The target was a tail fiber assembly protein from Enterobacterales, possibly a single domain of it. Its binding site was a mostly helical surface, with hydrophobic side chains running between polar and charged ones and a short loop at one end.

Target sequence: MFLSKYVAYLTDGYAVNSGFLYVDGKFIVPPQPERPHDELVADAEQQKQALIDTAMASISVIQLKLNAGRKLTDDEKTRLNAVLDYIDAVTAVDADAAPDINWPVVPEV

Starting minibinder, 70 residues: SSEFIKIIKLLRKLKKNAKSAKEVKILIKITIEILRDIKDYGNKDFKPYYIKLKKLLAMLLFKYKKLKNQ

Backbone model:
């Protein structure tokens, strides 16, 4: 008797209030709007540029060392080559393939 | 020693004529390998060429950054 309204609420009203649809005895999640592809591409272009800018900054550190006449370590020479290869790989990324982009791995220090 | 003079002269010419960051990257890689070879042999007579190649590497990095920012 007193529980019947709670059963009705939990089966019929609760799913509607919680953002689910109750259809044919099943709870379903309403379709979510997809982000426009142009927004995903723009996000990928921004990420691409940010990765290039960060990599270019690490080249500038090596540049300053060379301008001061300092010797590069073998690790710094290896890192310079790795950073240049990374920039090429990021440059080759097709932002139009968003959101299915495999970003190149950032070189370790 | 005449080989170092030839190599440095060639690298300078190729740097001057390079029109893409990718061309300059190749020159950077070659210059680094030469610097490693000089260090590995430890010959003091190569020091003037080592200094010139470090200067060349600095100029290559500057040109690389310039071309990449076009």

All structures and outcomes below were computed, so they are plausible predictions that no experiment has checked.

The starting binder touched the target through two helices. Helix 2 faced the target's stretch from Asp74 to Asp88, mixing salt bridges with nonpolar contacts. Helix 3 lay across the target's Met56, Ile59, Gln63, Leu66, Leu80 and Leu84. Each variant was made from the best design so far, called the parent, and compared with it.

The first variant, K25H+Y50N, was predicted to impair binding severely. In helix 2, the binder's Lys25 had rested against target Leu84 and formed salt bridges with Asp85 and Asp88, while Tyr50 in helix 3 had only grazed target Lys71. The variant could not be placed reliably. Histidine is shorter than lysine and mostly uncharged, so lost charge pairing was a plausible cause, though the two changes were not separated.

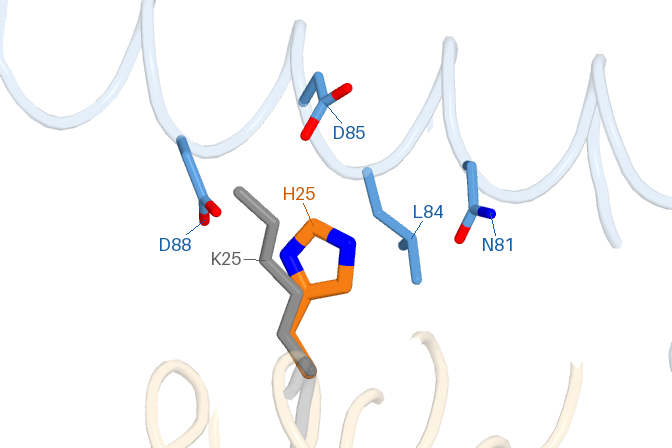
K25H beside target Leu84, Asp85 and Asp88, with the old side chain in gray, the new one in orange and target residues in blue. Here and below, any dashes link polar atoms that lie close in one sampled model; the text follows the consensus of the predictions, so the two can differ.

With K39Q+L57W, predicted affinity decreased sharply. The binder's Lys39 had paired with target Asp74, although it also lay near the like charge of Lys77, and binder Leu57 had touched target Leu66. No dependable pose emerged. Glutamine cannot form that salt bridge, and tryptophan may have been too bulky for leucine's place.

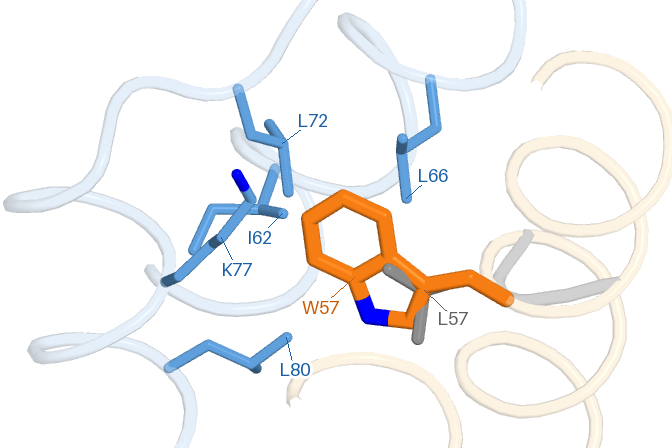
L57W laid onto the parent's pose, near target Leu66, Leu72 and Leu80.

K22E+I32R underperformed in silico by a wide margin. The binder's Lys22 had just reached target Asp88, and its Ile32 had leaned on target Lys77 and Leu80. The new arrangement was uncertain, but either change could have brought like charges together: glutamate near Asp88, or arginine near Lys77.

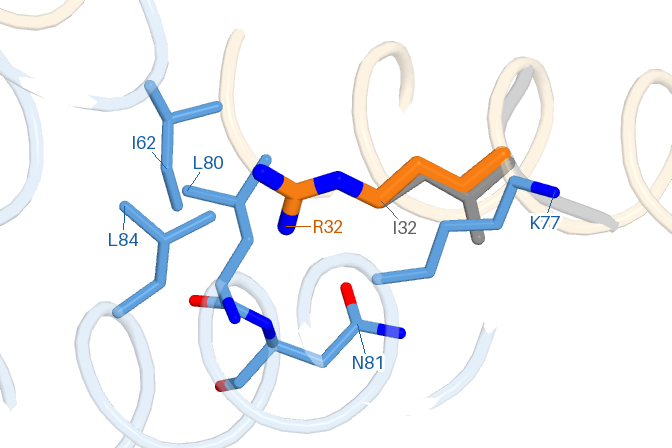
I32R laid onto the parent's pose, near target Lys77, Leu80 and Asn81.

K68L, near the end of helix 3, was predicted to improve binding and became the parent. Lysine had touched target Met56 and Ile87 and hydrogen-bonded to Thr91. Leucine gave up that bond, kept both nonpolar partners and added target Ile52, suggesting that a branched hydrocarbon suited this patch. The pose also shifted, bringing the binder's Glu3, Phe4 and Ile7 against target Leu3 and parting binder Lys39 from target Asp74.

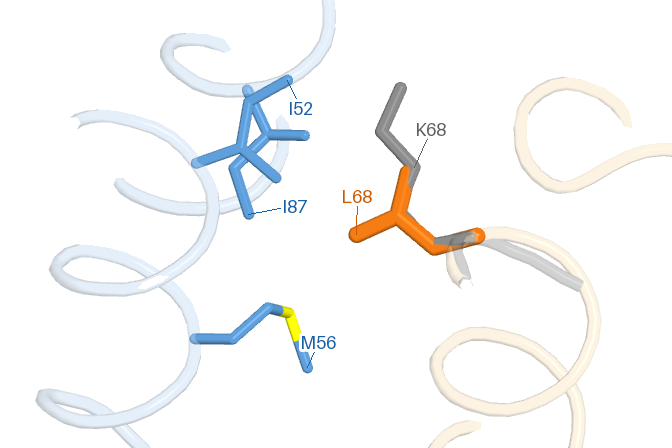
K68L among target Ile52, Met56 and Ile87, with the old binder laid onto the new pose.

R36E+K54W+L57M gave a predicted gain, and all three changes were carried forward. The binder's Arg36 had bonded to target Asp74 and Thr78; glutamate instead formed a salt bridge with target Lys77, at the price of lying near the negative Asp74. Binder Lys54 had hydrogen-bonded to the backbone of target Gly69, whereas tryptophan spread against target Leu66, Lys71, Leu72 and Lys77. Binder Met57 kept leucine's contact with Leu66. The broad ring probably covered more surface beside the loop, but its share of the gain was not isolated.

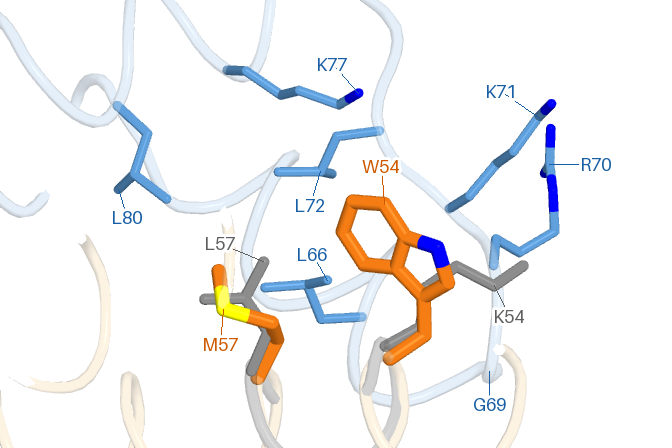
K54W+L57M beside target Leu66, Lys71, Leu72 and Lys77.

Predicted affinity decreased with K25R+L68M. The binder's Arg25 preserved the salt bridges to target Asp85 and Asp88. Its Met68, however, touched only target Ile52, where leucine had also reached Met56 and Ile87, and binder Leu61 slipped off target Leu66. Thinner hydrophobic contact was a reasonable explanation, although either change could have contributed.

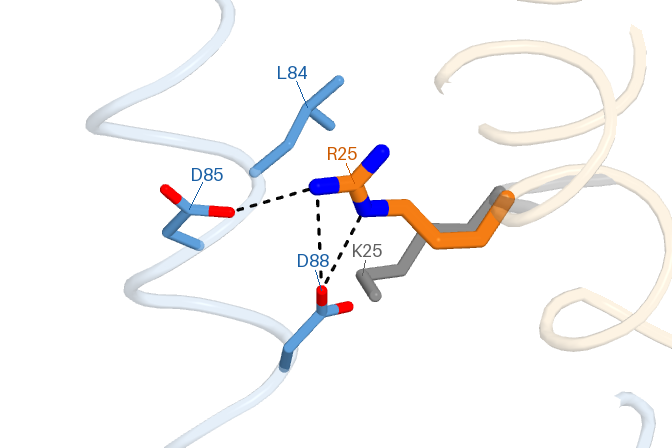
K25R near target Leu84, Asp85 and Asp88, with the old binder laid onto the new pose.

I32R+W54K+L68K produced a large predicted loss, and the model found no convincing placement. Two changes restored starting lysines, removing the binder's Trp54 from beside the target loop and its Leu68 from the hydrophobic patch. The other replaced binder Ile32, by now only lightly engaged, with a positive charge near target Lys77. Any of the three could have been costly.

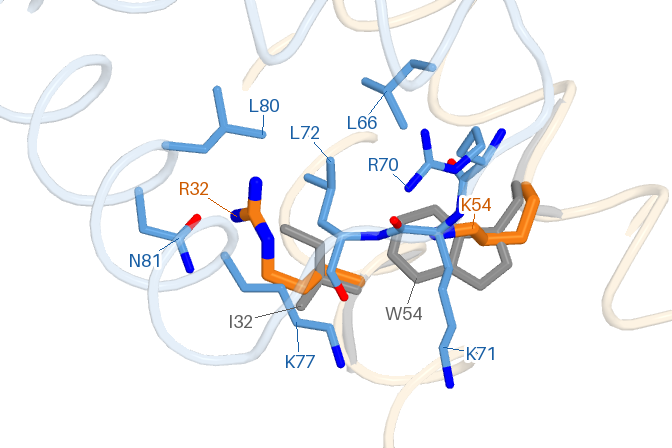
W54K+I32R laid onto the parent's pose, near target Leu66, Lys71, Lys77 and Leu80.

A58S, in the middle of helix 3, was predicted to impair binding greatly. Alanine had sat against target Leu66, with its backbone hydrogen-bonded to Gln63. Serine kept the Leu66 contact but bonded to target Asn67 instead. The binder also lost the backbone bond from Phe62 to target Gln63 and the salt bridge from Lys25 to target Asp88. In this parent, one added hydroxyl apparently disturbed contacts on both helices.

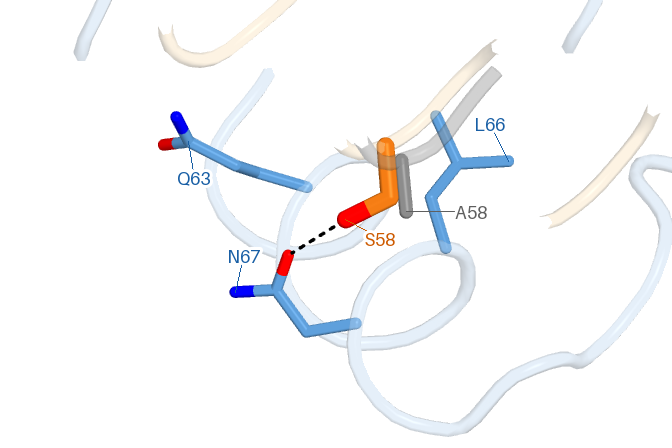
A58S beside target Gln63, Leu66 and Asn67.

After I28Y, predicted affinity fell steeply. The binder's Ile28, in helix 2, had rested on target Leu84, and the tyrosine variant had no trustworthy pose. Since this was the only change, the likely reading was that a large ring with a polar tip fitted poorly where a compact aliphatic side chain had been.

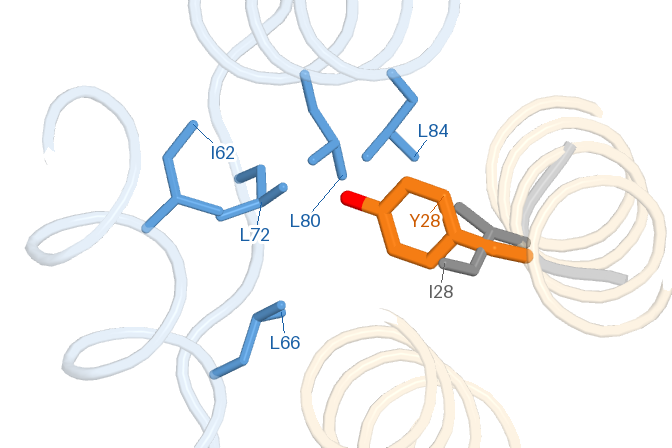
I28Y laid onto the parent's pose, near target Leu80 and Leu84.

L61Y+F62H+N69Q strongly underperformed in silico. The binder's Tyr61 kept leucine's contacts with target Gln63, Leu66 and Leu80 and added Ile59. Binder His62 lacked phenylalanine's backbone bond to Gln63, and position 69 had no lasting contact before or after. Although binder Lys65 picked up Gln63, the binder's Met57, Ala58 and Tyr64 lost contacts with target Leu66, Gln63 and Ile87, respectively. Local additions seemed to be outweighed by disruption along helix 3.

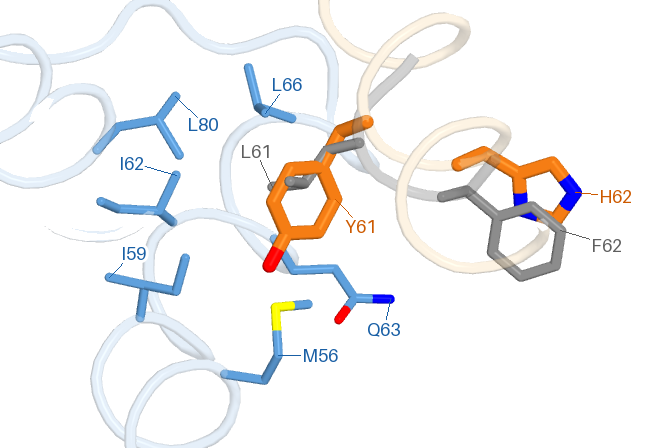
L61Y+F62H beside target Ile59, Gln63, Leu66 and Leu80.

With K25R+A58S, predicted affinity increased, and this variant became the parent. The binder's Arg25 left target Leu84 but held the salt bridges to Asp85 and Asp88. Binder Ser58 retained alanine's backbone bond to target Gln63 and its Leu66 contact, while adding a bond to the Gln63 backbone and contact with Asn67. The pose shifted: binder Trp54 reached target Gly69 and Arg70, and binder Lys55 met Asn67, while binder Ile28 and Glu36 eased away from the target.

On the same parent, A58S alone and K25R with L68M had both been predicted losses. The effect of serine therefore depended on position 25, perhaps because arginine favored a pose that could accommodate the hydroxyl.

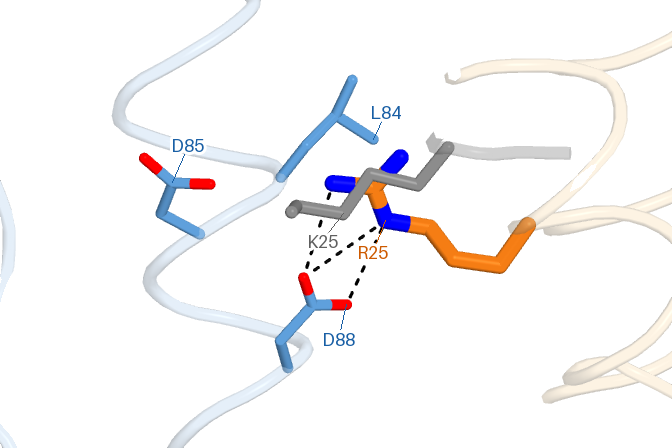
K25R beside target Leu84, Asp85 and Asp88.

The double reversion W54K+S58A was predicted to impair binding. The binder's Lys54 still touched target Leu66, Gly69 and Arg70 and bonded to the Gly69 backbone, but lacked tryptophan's contact with Lys71. Binder Ala58 could not make serine's side-chain bond to the backbone of target Gln63. The ring, the hydroxyl or both thus appeared useful.

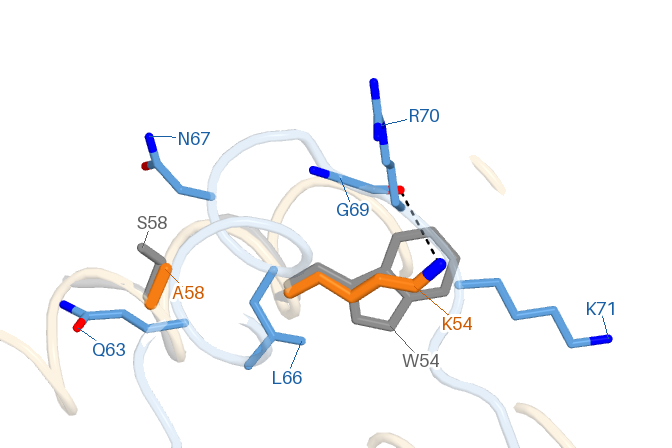
W54K+S58A near target Gln63, Leu66, Gly69 and Lys71, with the old binder laid onto the new pose.

I28W+W54L+S58Q brought a large predicted loss and no reliable pose. The binder's Ile28 had only brushed target Leu84, its Trp54 had covered the target loop, and its Ser58 had nestled against target Gln63, Leu66 and Asn67. Crowding at 28 would agree with the tyrosine result, but less loop coverage or a longer side chain at 58 could also have mattered.

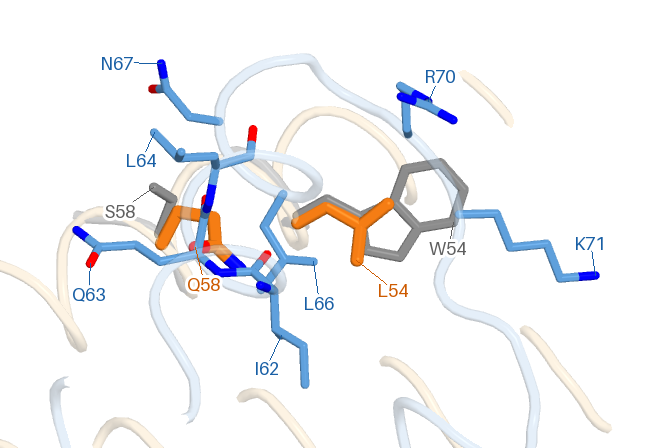
W54L+S58Q laid onto the parent's pose, near target Gln63, Leu66, Asn67 and Arg70.

R25G sharply decreased predicted affinity. Arginine's salt bridges to target Asp85 and Asp88 vanished, leaving glycine in faint contact with Leu84. The binder moved, its Phe4 and Ile7 meeting target Leu3 and its Leu11 meeting target Leu10, while its Trp54 and Lys55 lost contacts around the loop. This suggested that the charge pairing helped orient the whole binder, though glycine may also have loosened helix 2.

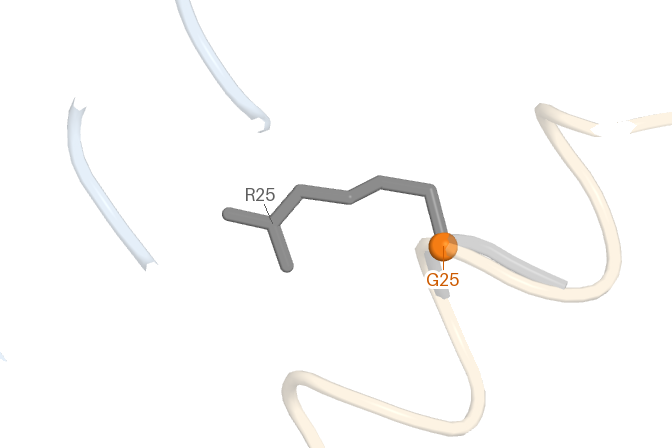
R25G with the old binder laid onto the new pose and no target residue near enough to be drawn.

L35D+L68M left predicted binding about the same, and the parent was retained. The binder's Leu35 had made no lasting contact, whereas aspartate formed a salt bridge with target Lys77. Binder Met68 kept target Ile52 and a backbone bond to Gln49, but again lost Met56 and Ile87. The new charge pair may have offset the poorer hydrophobic fit.

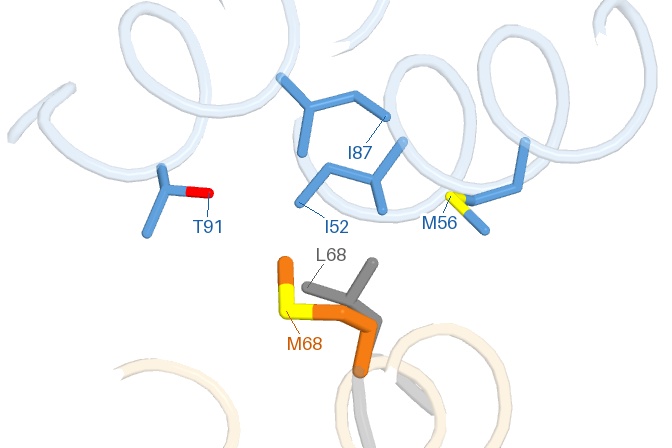
L68M beside target Ile52, Met56 and Ile87.

W54K+S58A+L68A underperformed heavily in silico, with no credible placement on the target. It repeated the earlier double reversion and also shortened the binder's Leu68. That pair alone had cost less, so the deeper loss probably reflected alanine's inability to span target Ile52, Met56 and Ile87.

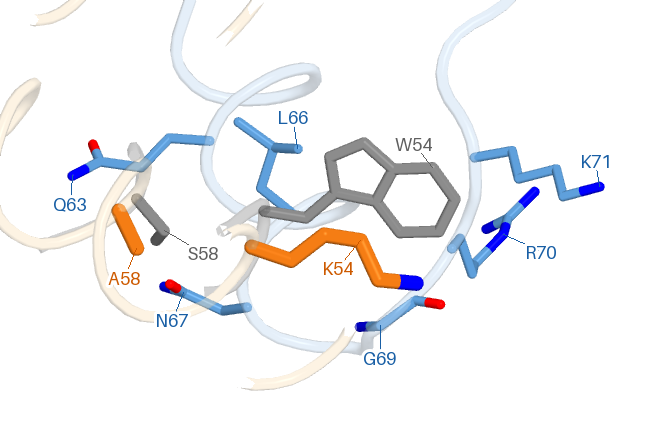
W54K+S58A beside target Gln63, Leu66, Asn67 and Gly69.

R25M+S58W+K65W was predicted to impair binding severely. Methionine removed the binder's charge opposite target Asp85 and Asp88. One tryptophan replaced the small serine beside target Gln63, and the other replaced a lysine that had touched target Met56. The pose was unresolved, leaving lost salt bridges and crowding as possible causes.

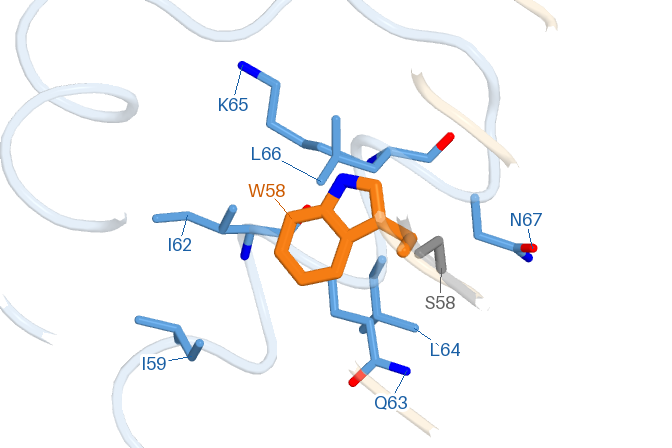
S58W laid onto the parent's pose, near target Gln63, Leu66 and Asn67.

I32L+I51F+N69E resulted in a predicted loss. The binder's Leu32 settled on target Leu80, where isoleucine had only skimmed Asn81 and Leu84, and position 51 stayed at the margin of target Gly69. Binder Glu69 lost asparagine's hydrogen bond to target Gln49. In the shifted pose, the binder's Glu36 and Lys39 gained salt bridges, but its Trp54 left target Gly69 and Arg70 and its Lys55 left Asn67. The added charge pairs apparently did not make up for those losses.

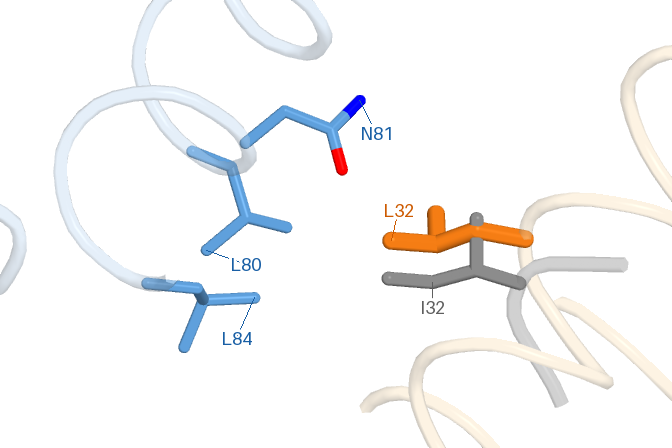
I32L beside target Leu80, Asn81 and Leu84.

With L68M alone, predicted affinity decreased greatly. Methionine once more touched target Ile52 without reaching Met56 or Ile87, and binder Lys55 lost target Asn67, although binder Ser58 gained a bond to that residue's backbone. Both leucine and methionine are hydrophobic, so shape seemed to be the difference. The result also supported the idea that Asp35 had compensated for methionine in the earlier binder.

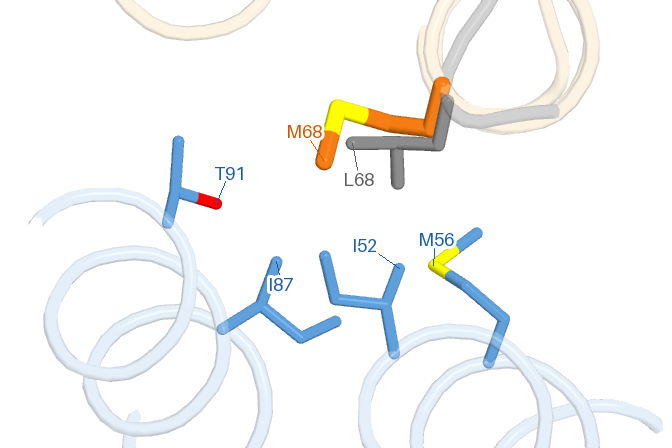
L68M near target Ile52, Met56, Ile87 and Thr91.

The best design overall was the parent carrying K25R+R36E+K54W+L57M+A58S+K68L. It far outperformed the starting binder in silico, and its interface was predicted with confidence.

Final sequence: SSEFIKIIKLLRKLKKNAKSAKEVRILIKITIEILEDIKDYGNKDFKPYYIKLWKLMSMLLFKYKKLLNQ

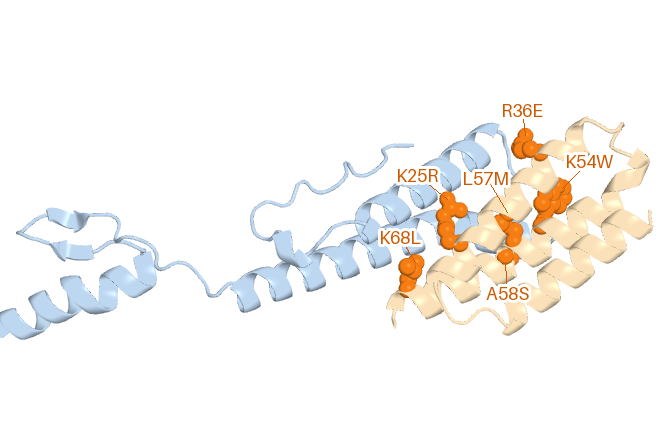
The final complex, with the target in pale blue, the binder in pale orange and side chains that differ from the start as orange spheres.

The predictions favored a binder whose helix 3 carried most of the interface. At one end, the binder's Leu68 covered target Ile52, Met56 and Ile87, with binder Asn69 bonded to target Gln49. In the middle, the binder's Met57, Leu61 and Tyr64 supplied nonpolar surface for target Leu66, Leu80 and Leu84. At the other end, the broad ring of binder Trp54 lay against the target loop, although it was never tested alone. Binder position 58 appeared to need a small side chain beside target Gln63, with serine favored only alongside arginine at 25. On helix 2, the predictions favored a long, positive side chain at position 25, facing target Asp85 and Asp88, and hinted that an aspartate at 35 could usefully pair with target Lys77.

The clearest things to avoid in the binder were glycine at 25, tyrosine at 28 and methionine at 68, each a large predicted loss on its own. Combined changes also cast doubt on other uncharged residues at 25, arginine at 32, alanine at 68 and bulkier side chains at 57, 58 and 61. Overall, the predictions favored keeping the target's acidic pair, hydrophobic patch and loop engaged at the same time.